Antibody substitutions against a TusA family sulfurtransferase

The target is a sulfurtransferase TusA family protein from Bacillota.

Target sequence: MSKKIDCLGDFCPIPLLKAEQEYKKIKNGEKFTIITDLSCATSNIRSAFKDEKCIIEDEEEMPGIWKITIKKL

Starting antibody Fv, numbered sequentially along each chain: VH: EVQLQQPGPVLVKPGASVRMSCKASGYTFTDGSINWVKQSHGKSLEWIGIISPGYGLTKYNQKFKGKATLTVDTSSSTAYMELNSLTSEDSAVYYCTRLSLDDETGRPKSYWGQGTSVTVSS VL: DVVLTQTPLSLPVNIGDQASISCKSTKSVVYDDGITYLDWYLQKPGQSPQLLIYLNSNRASGVPDRFSGSGSGTDFTLKISRVEAEDLGVYYCFQNLMSKTFGSGTKLEIK

This is the structural model for those sequences.
Amino acid sequence: MSKKIDCLGDFCPIPLLKAEQEYKKIKNGEKFTIITDLSCATSNIRSAFKDEKCIIEDEEEMPGIWKITIKKL
Amino acid sequence: EVQLQQPGPVLVKPGASVRMSCKASGYTFTDGSINWVKQSHGKSLEWIGIISPGYGLTKYNQKFKGKATLTVDTSSSTAYMELNSLTSEDSAVYYCTRLSLDDETGRPKSYWGQGTSVTVSS
Amino acid sequence: DVVLTQTPLSLPVNIGDQASISCKSTKSVVYDDGITYLDWYLQKPGQSPQLLIYLNSNRASGVPDRFSGSGSGTDFTLKISRVEAEDLGVYYCFQNLMSKTFGSGTKLEIK
């Protein structure tokens, strides 16, 4: 099961900063999901995690509402 | 059901400080941010700042830096705002508010406290 | 600094009328991603504000389809196709791109 981090109404870079803090807490094989209304959060997270051994998936569930899942490998 | 509970009206003297609470229930307090909003009589709404419980992240409207201080107590699921050096310009209703997805519709819904009325007596 | 100016300040209507409220910003609220970070709130008499429209044109949870938002760049409009008594109150536009800024407000009231 994935922990969900609710970032609705958060400014950039707050979703990224929350993602970085959660990533430090999880073990290999674990994942979490960021929920955001900022489309910039997806690109910021992908850029910041580019050298990490992780999988990043993103989905627009409703108009303007993104779910970004990060799995640590 | 998500609720944000704020205290009732307070009367304070010029130059003093006031600390008001926003007690959250019906969700995991660290899962989302709390915003604070000022509504002066006869004036529009003003955003004061946002705090992310459990993350140590706070951002302020530049107008309110040095005036407002946002904190949280995660053990009691309570957000706090302190206003210092009060003047008559600080007399207003102060709301805490959160934005979240409604589980039933998947669409955004805003949740607001009932507001704390602060009156700075002259 | 982004300033949101609403017109009119007061909009008297009869129940069943169509209503239209304008919001103009001093700076574009459209980000490089093409997304418009402008919302609308309604504050009914004696109540806290409530989100009505998010990201220019999307209705929040529980908002009836008689409410619609539109616009681009710096000029935005909220429309109510048939005003009901529960729609009365003060409407605020709100930008969430640079800081957070509320508009000046428009009071919808009975003639």

Every structure and binding outcome here is predicted, and none has been measured.

1. Problem: Do heavy-chain L57→R and L99→M with light-chain S99→Y compromise predicted binding relative to the starting design, the first incumbent? Solution: Yes, severely. No reliable complex emerges. The leucines had covered target I14, L17 and L8, while the serine only grazed target F11. Arginine may suit the nonpolar I14/L17 patch poorly, but no substitution is isolated.

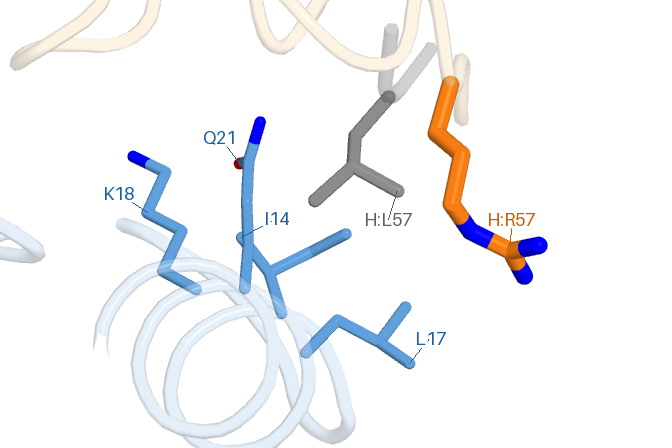
Heavy-chain L57→R near target I14 and L17, with the old side chain gray, the new one orange and target residues blue. Only one of the repeated predictions is pictured each time, with dashes for its possible hydrogen bonds; the text goes by what most predictions agree on, which may be fewer bonds.

2. Problem: What does heavy-chain Y55→K do to predicted binding? Solution: It weakens it greatly, leaving no dependable pose. This CDR-H2 tyrosine lies against target K18, Q21 and E22, hydrogen-bonding to the last two. Lysine probably cannot replace its broad ring and hydroxyl.

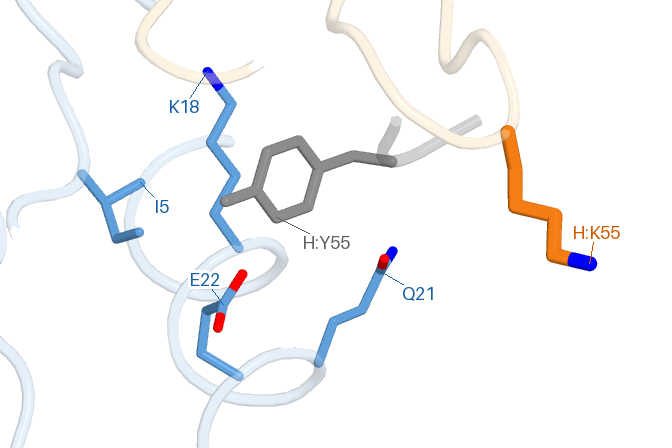
Heavy-chain Y55→K, laid onto the earlier pose, near target K18, Q21 and E22.

3. Problem: How would you characterise the impact of heavy-chain Y55→P on the modelled bound state? Solution: It is destabilised. Of the tyrosine's three partners, proline keeps only target K18, apparently lacking the reach. Heavy-chain S52 also loses its hydrogen bond to K18, and heavy-chain R98 its salt bridge to target D6, despite gains along CDR-H3.

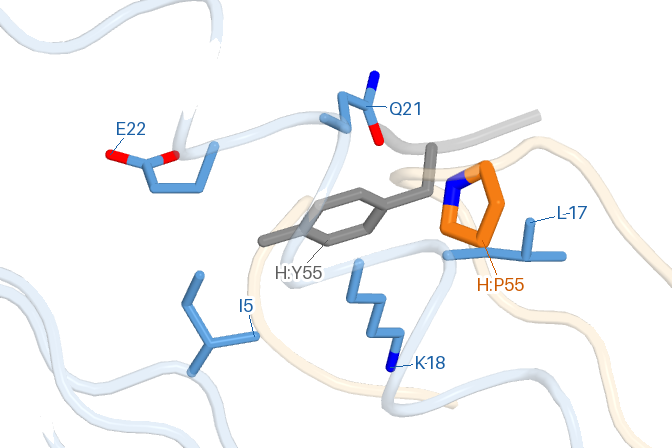
Heavy-chain Y55→P near target K18, Q21 and E22.

4. Problem: Rate heavy-chain I50→F for predicted binding: helps, hurts or neutral? Solution: Hurts. Isoleucine skims target G9 and D10, whereas phenylalanine reaches target I14, but heavy-chain Y55 stops resting against target E22. The bulky ring may disturb CDR-H2.

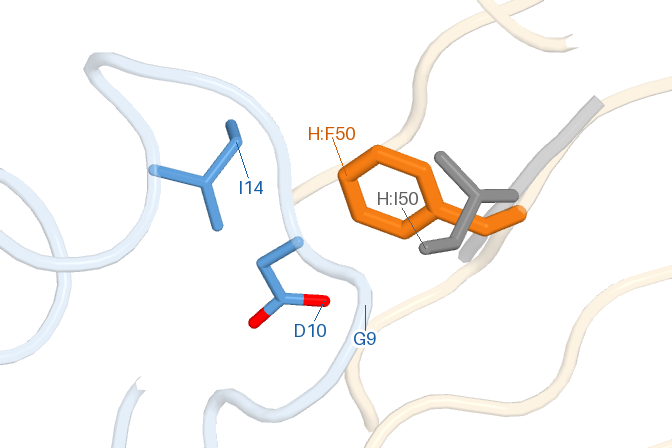
Heavy-chain I50→F near target G9, D10 and I14.

5. Problem: With heavy-chain L99→E and light-chain D33→N and N58→W, is binding predicted to be tighter or looser than the incumbent's? Solution: Neither; it is about the same. Glutamate largely gives up leucine's contact with target L8, and the heavy-chain R98 salt bridge goes. Asparagine keeps the hydrogen bond to target S39, and tryptophan covers target M62 and P63. Gains may offset losses, and the incumbent stays.

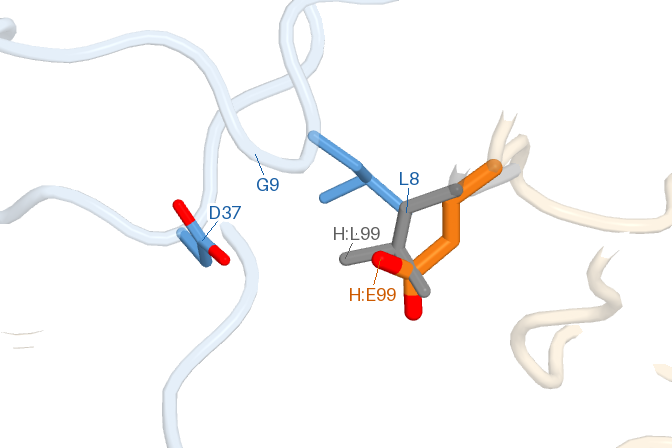
Heavy-chain L99→E near target L8, G9 and D37.

6. Problem: Do heavy-chain D31→I, S33→F and S100→K compromise predicted binding? Solution: Yes, drastically, with no trustworthy pose. In the incumbent, S33 hydrogen-bonds to target D10 and K18, while S100 and the D31 backbone bond to target D6. Replacing small polar side chains probably disrupts this network, though the blame cannot be apportioned.

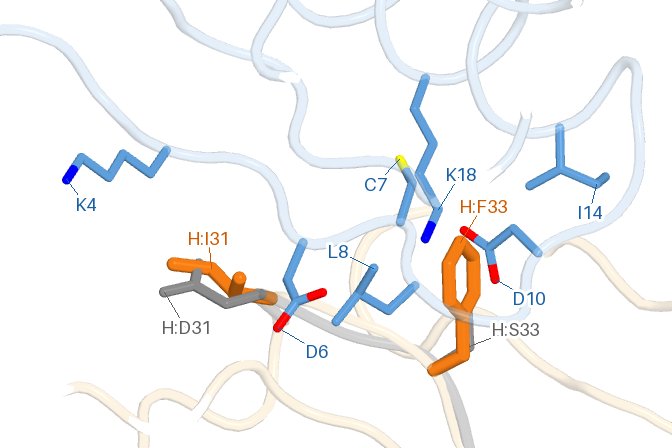
Heavy-chain S33→F and D31→I, laid onto the earlier pose, near target D6, D10 and K18.

7. Problem: What does heavy-chain G106→D do to predicted binding? Solution: Nothing notable, so it is not kept. Both residues only brush target M62, suggesting that this CDR-H3 position is peripheral enough to tolerate a charge.

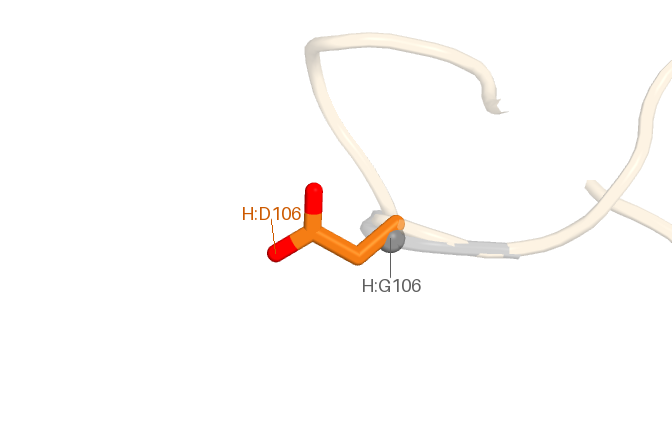
Heavy-chain G106→D, with no target residue close enough to be drawn.

8. Problem: How do heavy-chain D31→Y, L57→Y and L99→V affect the modelled bound state? Solution: They destabilise it. Y31 keeps the backbone bond to target D6 and adds contact with target K3 and I5, and V99 still meets target L8. However, Y57 holds target I14 without L17, and heavy-chain S52 and Y55 lose their hydrogen bonds to that helix. These CDR-H2 losses may outweigh the gain.

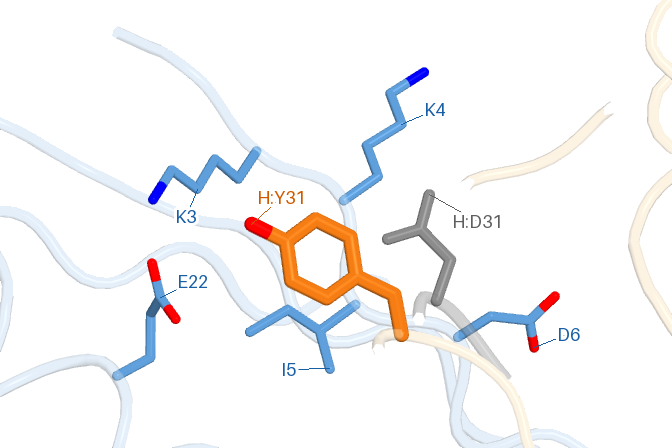
Heavy-chain D31→Y near target K3, I5 and D6.

9. Problem: Rate heavy-chain S33→Y for predicted binding: helps, hurts or neutral? Solution: Hurts badly. The model finds no credible pose. Tyrosine retains a hydroxyl, but is probably too large for the spot where this CDR-H1 serine bridges target D10 and K18. That fits trial 6, which also put a ring here.

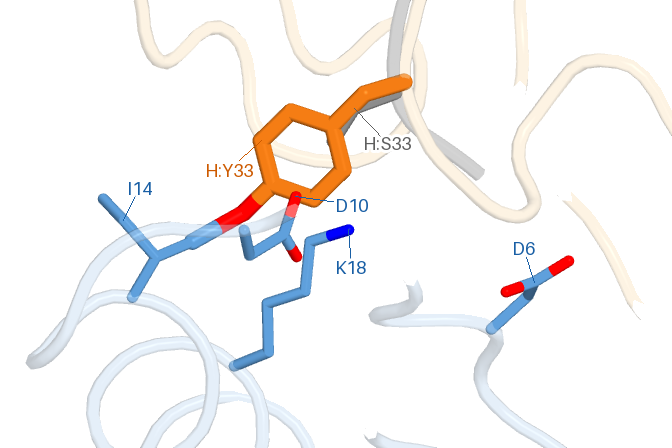
Heavy-chain S33→Y near target D10 and K18.

10. Problem: Is the heavy-chain Y55→D variant predicted to bind more tightly or more loosely than the incumbent? Solution: Far more loosely, without a convincing pose. Both charges have now fared badly here, so losing tyrosine's fit against target K18, Q21 and E22 is a likelier explanation than the sign of the charge.

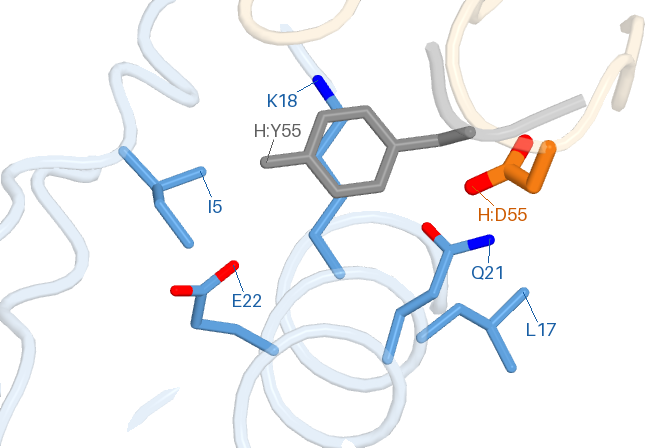
Heavy-chain Y55→D near target K18, Q21 and E22.

11. Problem: Does heavy-chain I50→L compromise predicted binding? Solution: No, it roughly matches the incumbent, which stays. Leucine reaches target F11 and I14, where isoleucine made little contact, but heavy-chain L57 trades I14 for target K18. Position 50 seems to accept an aliphatic residue more readily than a ring.

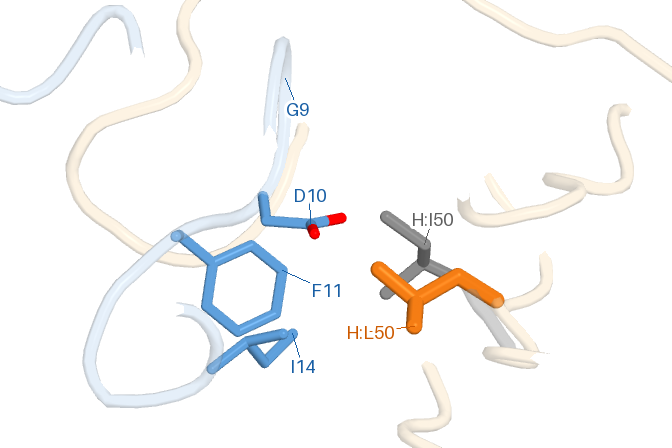
Heavy-chain I50→L near target F11 and I14.

12. Problem: What does heavy-chain L57→I do to predicted binding? Solution: It strengthens it, and this variant becomes the incumbent. Isoleucine keeps leucine's contacts with target I14 and L17, and heavy-chain I50 now meets I14 too. Branching nearer the backbone may let both side chains fit around this nonpolar patch.

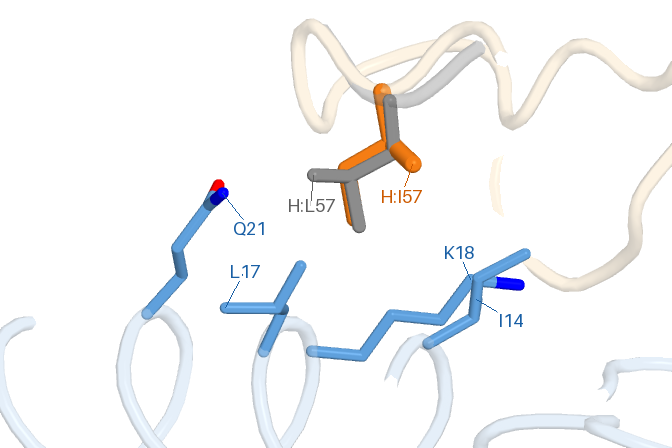
Heavy-chain L57→I near target I14 and L17.

13. Problem: How would you characterise the impact of heavy-chain Y55→F and P108→V with light-chain N56→A on the modelled bound state? Solution: It is destabilised. The pose moves, and F55 lies against target I14, L17 and K18, without the hydrogen bonds to Q21 and E22. V108 largely loses proline's contact with target I65, while position 56 stays off the interface. Heavy-chain S33 lets go of target K18, and heavy-chain W47 of target F11. The missing hydroxyl may matter, but is not tested alone.

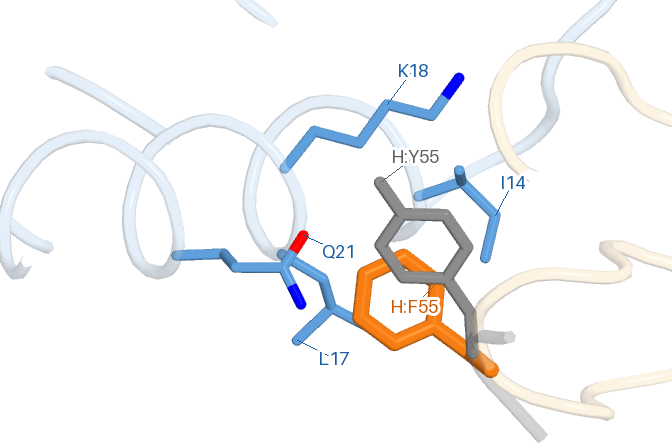
Heavy-chain Y55→F near target I14, L17 and K18, with the old binder laid onto the new pose.

14. Problem: Rate light-chain V29→L, I35→K and T36→S together for predicted binding: helps, hurts or neutral? Solution: Helps, and all three CDR-L1 substitutions join the incumbent. Where isoleucine only grazed target S39, K35 forms a salt bridge with target E60 and lies against target W66. Light-chain Y31 gains a hydrogen bond to target S43. Positions 29 and 36 make no lasting contact, so lysine is the plausible contributor, though indirect effects remain possible.

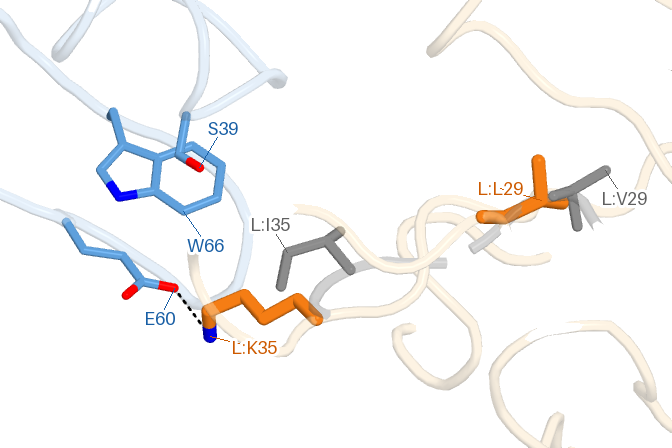
Light-chain I35→K and V29→L, with target S39, E60 and W66.

15. Problem: With light-chain V30→L, D32→N and K35→I, is binding predicted to be tighter or looser than the incumbent's? Solution: Looser, so the incumbent stays. Isoleucine still meets target W66 but cannot pair with E60, and light-chain Y31 loses its bond to target S43. Positions 30 and 32 have no consistent contact before or after. This supports a role for K35 without isolating it.

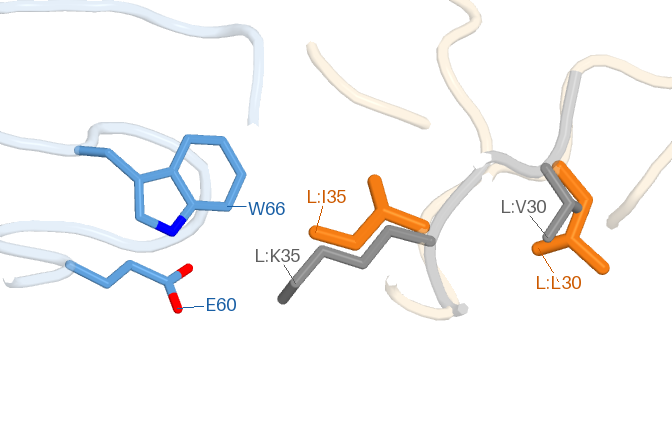
Light-chain K35→I and V30→L, with target E60 and W66.

The best design comes from trial 14 and carries heavy-chain L57→I with light-chain V29→L, I35→K and T36→S. It is predicted to bind far better than the starting design.

Final sequence: VH: EVQLQQPGPVLVKPGASVRMSCKASGYTFTDGSINWVKQSHGKSLEWIGIISPGYGITKYNQKFKGKATLTVDTSSSTAYMELNSLTSEDSAVYYCTRLSLDDETGRPKSYWGQGTSVTVSS VL: DVVLTQTPLSLPVNIGDQASISCKSTKSLVYDDGKSYLDWYLQKPGQSPQLLIYLNSNRASGVPDRFSGSGSGTDFTLKISRVEAEDLGVYYCFQNLMSKTFGSGTKLEIK

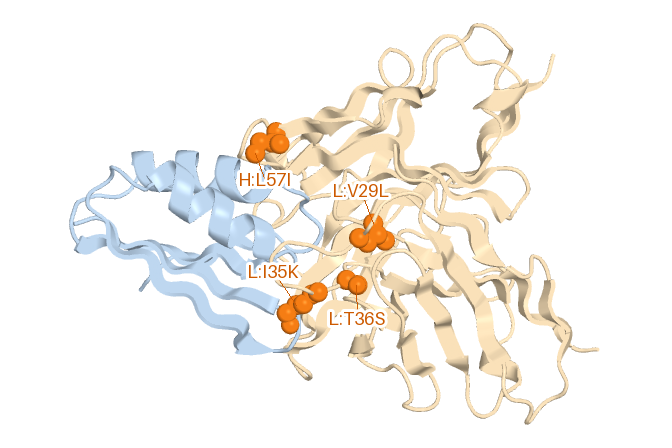
The final complex, with the target pale blue, the binder pale orange and side chains that differ from the start as orange spheres.

Along the target helix spanning I14 to E22, the predictions favor heavy-chain tyrosine at 55, isoleucine at 57 and a medium aliphatic residue at 50. They favor a small hydrogen-bonding residue, serine, at heavy-chain 33 between target D10 and K18. In the light chain, they appear to favor lysine at 35, offering a charge to target E60 and a long nonpolar stem to W66.

The final model also covers target L8 and I65 with heavy-chain L101 and P108, and target F11 with heavy-chain W47 and light-chain K100. Heavy-chain R98 pairs with target D6, and light-chain Y31, D33 and Y37 hydrogen-bond around target S39 and S43, though none of these residues was varied alone. The predictions argue against rings at heavy-chain 33 or 50, and against charge or proline at heavy-chain 55.